Client: The target is the MqsR toxin from Halanaerobium.

Its sequence: MASANKLEINNFLSRMREVIGKINGFHFVDREKNLNSLYKHGLKIDIAKFYIETLEVKDYWKGPEPDDKEFNNYDWWFFAREINTALGNTLFYIKLRIETRGREQVICLSFHEADYPIDFPYK

The starting minibinder: QEKLAEDLSPAELKELFQKYARSQGGNSSGSFSAGSEADFEYFLEVFKIASPEDQRTFVEYMIRRTQ

In silico complex, binder last:
């Protein structure tokens, strides 16, 4: 059921780590759901970035999936991982994209509590 | 020979964190800046409540990025 094999996922993660480490290489989208979840759990974006940088194949959920309704050329990759926070062990949903035209950036569209359990193809 | 994550003292962890933070070179939003005392105090609070697996992952990643 996985959309990508382990090699493809590792390739994405390696490229993501390369881009996110560059000057202005990371954009955390400041939507309410992301910010409210960070605030609730006592996390700042710097720690969220650390959890993104350390994602592994076992954290992969699904993707790549095109952004079909918004008519752009970039694929979304979907991960999740359990994070111990001051409120306890919590599953966070993480949605990433690498943009390579113009300024290279990793875009984090989602970093918030998962609404439902996630099946991990390679856990 | 890499040092095992579970063998780091608090001082060694601070030194590693500061080395890692400086290696980030003034990156964009969400970056620890230069490994300030405030940055380390916050990192340490998060690190202490992270799972042992995540603690090892963070240490190993910071070591890899600063070699």

Consultant: Every structure and outcome here is a computed prediction, with no binding measurements behind it.

Client: The first round makes the binder replacements G25F, S29Q and T57I. How does it fare?

Consultant: It comes out ahead in the prediction and becomes the baseline. In the binder's loop, S29 only grazes the target, whereas Q29 rests against target F26 and F28 and hydrogen-bonds to the F28 backbone. Its neighbours N27 and S28 gain hydrogen bonds too. F25 makes no lasting contact, and I57 in helix 3 lies against target T54, as threonine does. Glutamine's longer reach plausibly helps, though its effect isn't isolated.

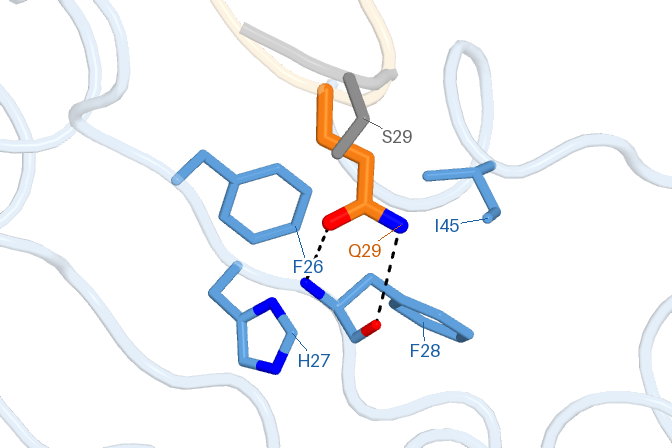
S29Q, with the old side chain gray, the new one orange, and target F26, H27, F28 and I45 blue. Dashes in these pictures mark polar contacts in a single prediction; only those that persist from model to model count as bonds in the text.

Client: What about F32Y, Y42F, D54E and Y61F on that baseline?

Consultant: The design ranks far lower, with no reliable placement on the target. The phenylalanines lack the hydroxyls that suit Y42, in helix 2, and Y61, in helix 3, to hydrogen-bond with the target's K44 backbone and E53. The other replacements alter a packing residue and a salt bridge, so blame can't be assigned.

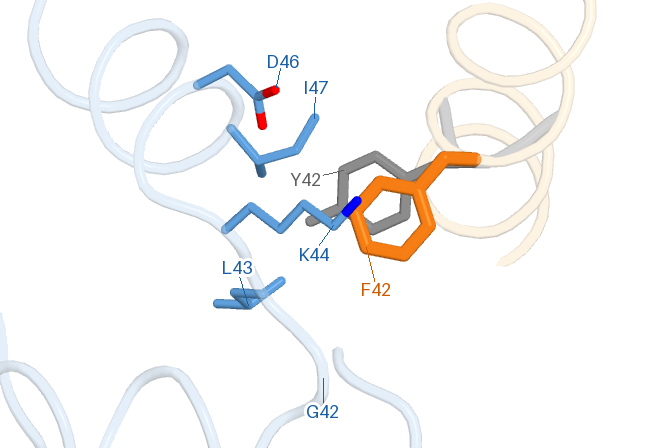
Y42F overlaid on the earlier pose, near target K44, D46 and I47.

Client: And G30N, D54W, Y61D and M62Y?

Consultant: These come out far behind, and the binder's position is uncertain. Tryptophan cannot reproduce D54's salt bridge to target R81. Aspartate at 61 also substitutes a negative charge for a ring lying against target F50, E53 and T54, probably a poor match for that surface.

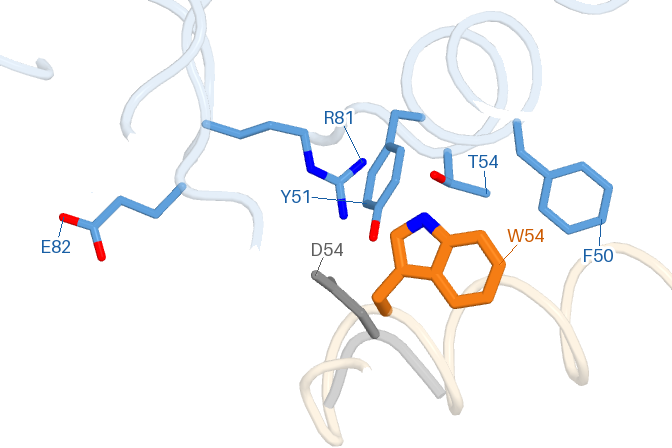
D54W overlaid on the earlier pose, near target Y51, T54 and R81.

Client: How do Q29R, F58V and R65L do?

Consultant: They rank far lower, without a dependable pose. In the baseline, Q29 bonds to the target's F28 backbone, while in helix 3, F58 covers target F50 and Y51 and R65 pairs with target E53. Valine may be too small for that aromatic patch, but all three sites change together.

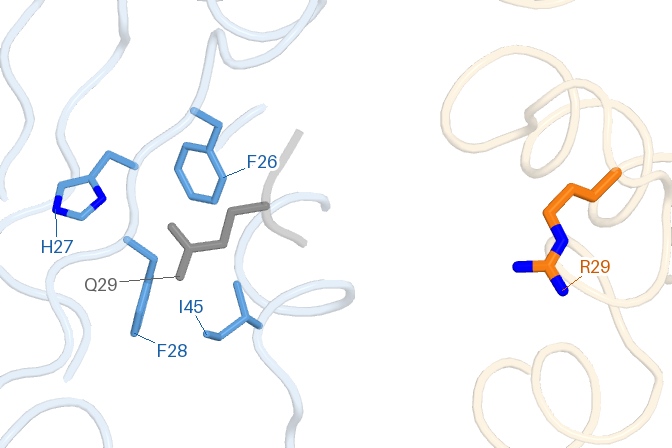
Q29R overlaid on the earlier pose, beside target F26, H27 and F28.

Client: What does R65Q do alone?

Consultant: It ranks about level, so the baseline stays. Glutamine loses the salt bridge to target E53 and finds no steady partner. That bridge apparently adds little, as is common for charge pairs exposed to water.

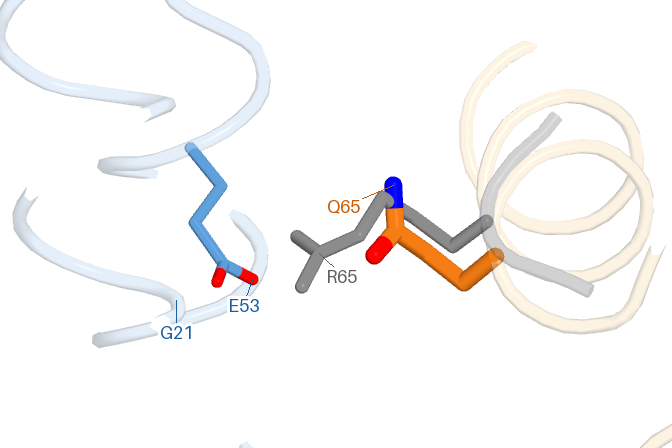
R65Q with target G21 and E53.

Client: And Y42M?

Consultant: That comes out behind. Tyrosine lies against target L43, K44 and I47 and hydrogen-bonds to the K44 backbone. Methionine touches target K44, D46 and I47 but lacks that bond. The likely cost is giving up a polar interaction without supplying another.

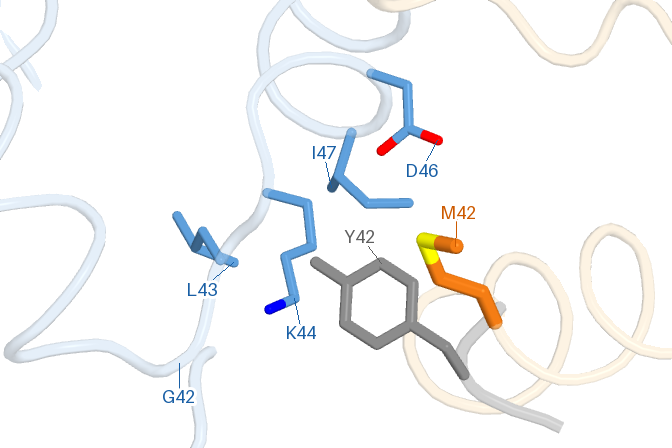
Y42M beside target L43, K44, D46 and I47.

Client: This round combines G30N, Y42W, D54M and R65L. What happens?

Consultant: It falls far behind in the prediction, which offers no trustworthy pose. The replacements remove the charges that pair with target R81 and E53, and put a bulkier ring where tyrosine meets target K44. Since R65Q changes little, losing the charge at 65 is unlikely to be the whole explanation.

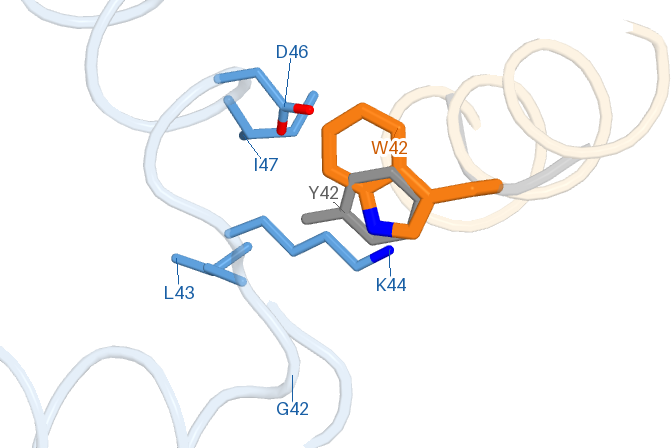
Y42W overlaid on the earlier pose, near target L43, K44 and I47.

Client: What about F32V, in the loop?

Consultant: It ranks lower. F32 spans target D46, I47 and F50, while the shorter valine keeps no steady contact. Binder N27 and S28 also lose contacts with target I23 and N24, suggesting that the ring both covers hydrophobic surface and holds the loop in place.

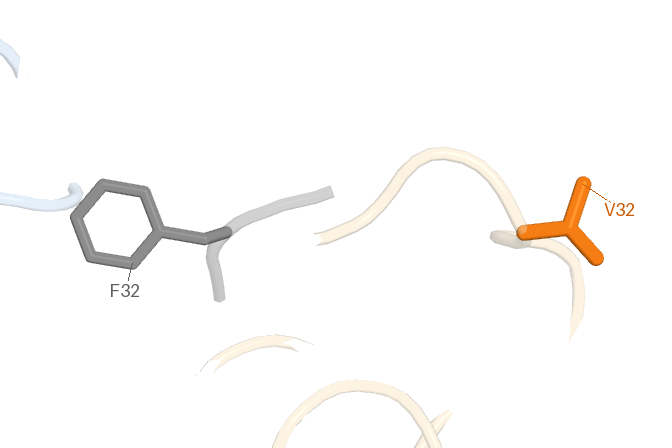
F32V, with the old binder overlaid on the new pose and no target residue close enough to draw.

Client: Next are Q24R, F25G, S36N and P52K.

Consultant: Together they rank higher, and all four enter the baseline. At the end of helix 1, Q24 only brushes target K49, whereas R24 forms a salt bridge with target E53. Binder Y61 and R65 give up their polar links to that glutamate, F32 leaves target F50, and the Q29 backbone gains a bond to target K49. The other replaced positions have no steady contacts, so R24 is the likeliest contributor, although effects on the binder's own shape remain possible.

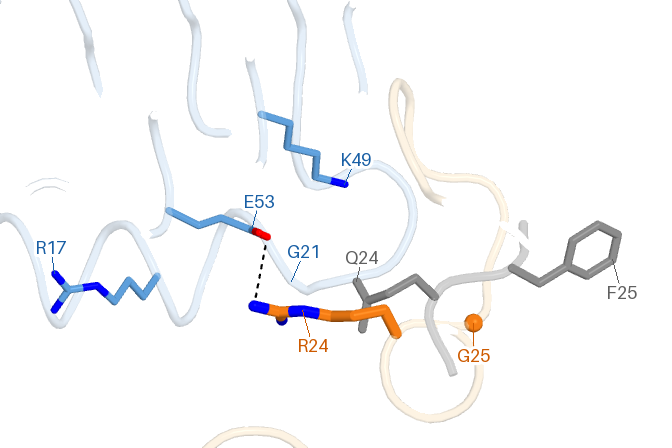
Q24R and F25G with target R17, G21, K49 and E53.

Client: How does the binder fare with F32Y, I49M and E53Y?

Consultant: It comes out far behind. I49, in helix 2, nestles against target N84 and T85, with a backbone hydrogen bond to N84. Methionine loses that bond and shifts toward target A86, while Y32 loses contact with target I47. Binder Y53 gains contacts with target E56 and K58, which seemingly cannot compensate.

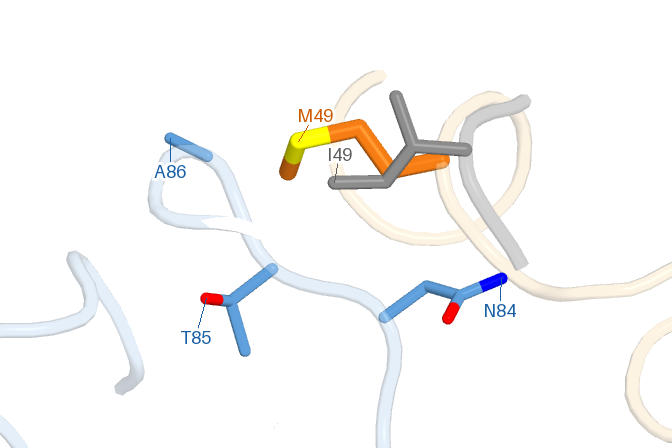
I49M beside target N84, T85 and A86.

Client: And with G26S, Q29S, G30K and I49L?

Consultant: That ranks far lower. Serine at 29 no longer reaches target F28, and leucine at 49, like methionine, loses the bond to target N84. S26 and K30 add no firm contact, and replacing glycines may restrict how the loop bends. Any of these could contribute.

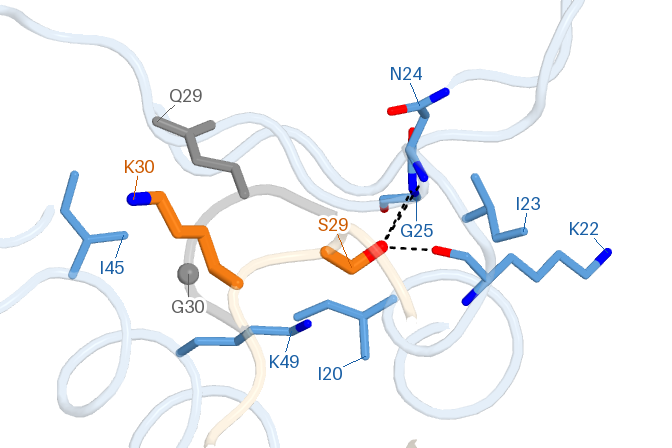
Q29S and G30K near target I23, N24, I45 and K49.

Client: What do R24H, G26V and Y42V give?

Consultant: A design that comes out behind. Histidine loses R24's salt bridge to target E53, and V26 merely skims target I23. V42 still touches target K44 and I47, but lacks tyrosine's hydrogen bonds to the target backbone at G42 and K44. The lost polar links are a reasonable explanation.

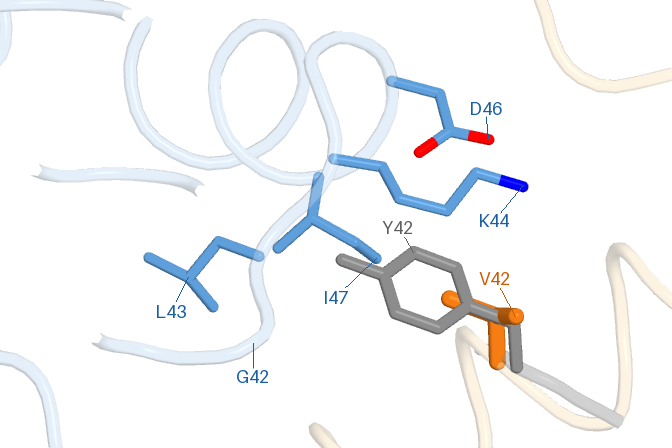
Y42V beside target G42, K44 and I47.

Client: What about Y20F, F32D, A50D and D54N?

Consultant: They rank far lower, and no convincing pose emerges. F32D puts a charge where a ring meets target D46 and I47, probably unwelcome beside both an acid and a hydrophobic side chain. However, Y20F also removes the hydroxyl that bonds to target E53, and D54N neutralizes the partner of target R81.

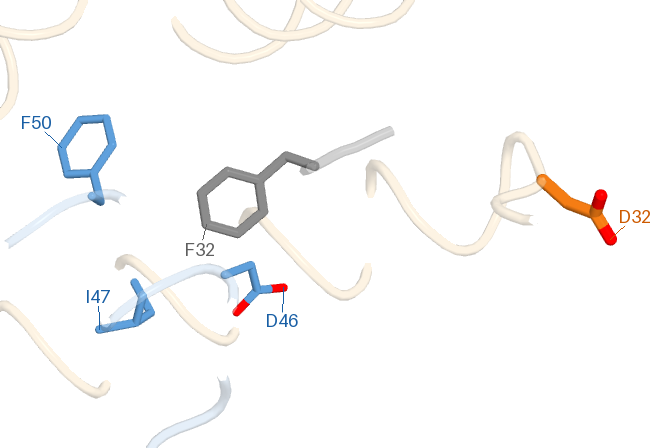
F32D overlaid on the earlier pose, near target D46, I47 and F50.

Client: Suppose the replacements are Q29R, I49L and Y61E.

Consultant: Then the design lands far behind in the prediction. R29 finds a salt bridge with target D30 but abandons target F28, and L49 again loses target N84. E61 still touches target F50 and T54, yet brings its negative charge close to target E53. The losses and repulsion appear to outweigh the gains.

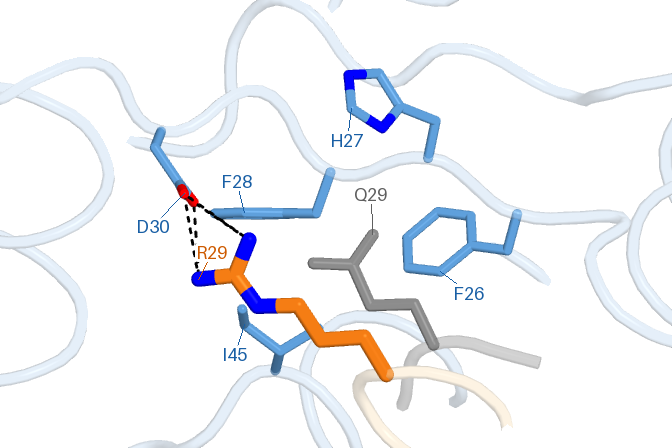
Q29R with target F26, H27, F28 and D30.

Client: How about S31R, E53D and R65L?

Consultant: The result ranks lower. In the loop, S31 hydrogen-bonds to target K49, whereas arginine only grazes target D46. The other two replacements remove like-charge encounters with target E56 and R17, which should be harmless, so I suspect position 31, though this round can't establish that.

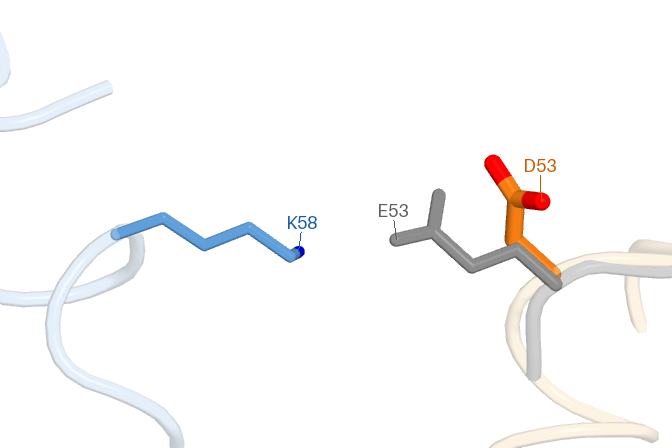
Binder E53D near target K58.

Client: And P10D, in helix 1?

Consultant: It comes out roughly even and isn't carried forward. Neither proline nor aspartate has a lasting contact with the target. Binder F32 regains target F50, without an evident benefit.

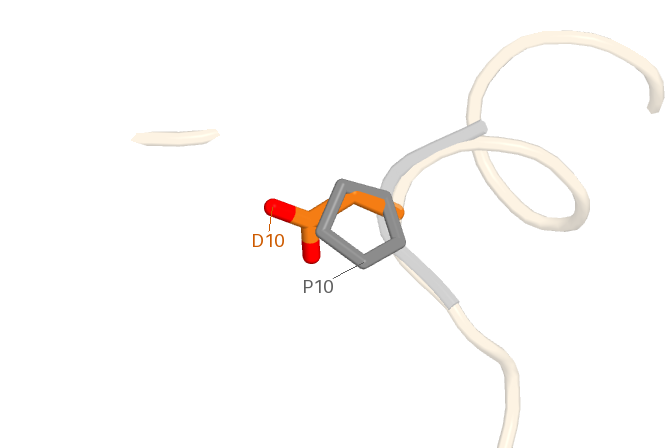
P10D, with no target residue near enough to show.

Client: What follows from R24S, S28L, G30K and I57Y?

Consultant: A far lower rank. L28 and K30 settle against target N24 and D46, and Y57 extends beyond target T54 to E56 and K58. However, the salt bridge from 24 to target E53 disappears, as does the Q29 backbone bond to target K49. Extra packing seems a poor exchange for those links.

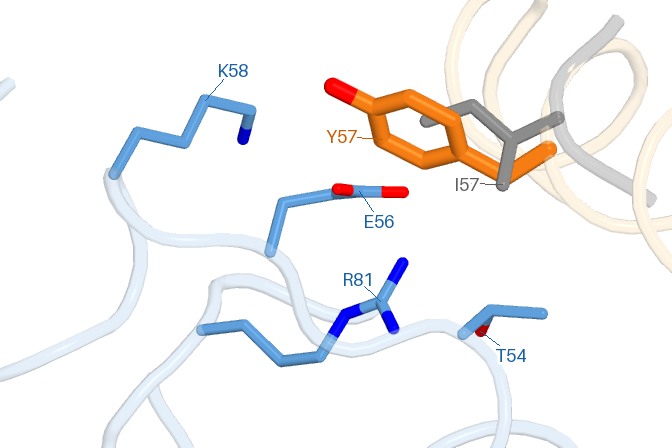
I57Y with target T54, E56, K58 and R81.

Client: And from Q29V, Y42L, D54W and I57L?

Consultant: The binder comes out far behind and sits differently on the target. W54 lies against target I47, F50 and Y51 instead of pairing with R81, while L57 leaves target T54. V29 and L42 lose the hydrogen bonds to the target's backbone. Those polar contacts may help set the binder's orientation.

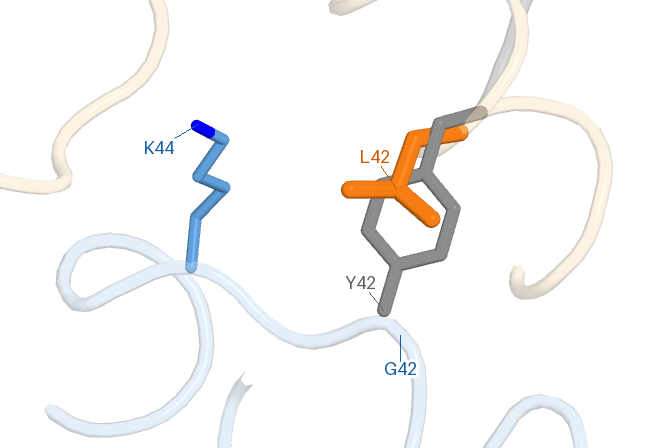
Y42L, with the old binder overlaid on the new pose, near target G42 and K44.

Client: What does Y42D do by itself?

Consultant: It ranks higher and becomes the baseline. Aspartate trades tyrosine's packing and backbone bonds for a salt bridge with target K44, despite lying near the acidic target D46. Elsewhere, binder F32 and V46 pick up target F50 and Y51, and Y61 bonds to target E53. Given that methionine ranks lower, this site seems to value a polar partner for K44 over bulk.

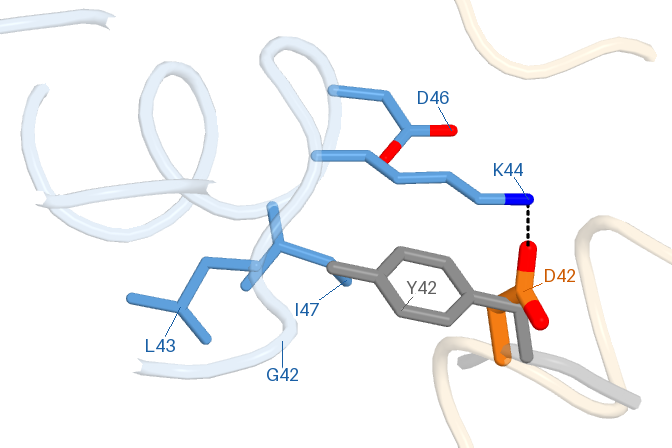
Y42D beside target K44, D46 and I47.

Client: Which design is best overall?

Consultant: That one, which ranks far higher than the start in the prediction. It carries Q24R, S29Q, S36N, Y42D, P52K and T57I, with position 25 back to glycine.

Its sequence: QEKLAEDLSPAELKELFQKYARSRGGNSQGSFSAGNEADFEDFLEVFKIASKEDQRIFVEYMIRRTQ

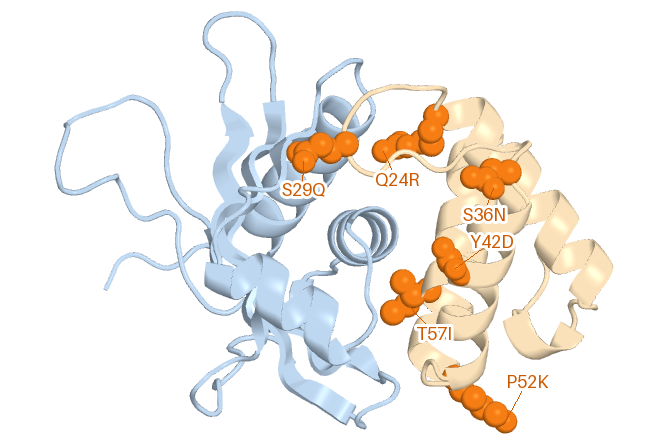
The final complex, with the target pale blue, the binder pale orange, and side chains that differ from the start as orange spheres.

Client: So what does this target want from a binder?

Consultant: The predictions favor a hydrophobic centre surrounded by well-matched polar groups. Binder Y20, F32, F43, F58, Y61 and M62 gather around target F50, while V46 covers target I47 and Y51. The most direct evidence is at 32, where the aromatic ring outranks valine.

Around that centre, they favor aspartate at 42 facing target K44, a benefit seen in isolation. Support for the rest comes from combined replacements: arginine at 24 for target E53, aspartate at 54 for target R81, glutamine at 29 for the target's F28 backbone, and isoleucine at 49 beside target N84 and T85. Positions 10 and 65 each tolerate the single replacement tried.

The predictions discourage shrinking or charging the central aromatics, placing an acid beside target E53, and trading the hydrogen bonds and salt bridges at the rim for bulk alone.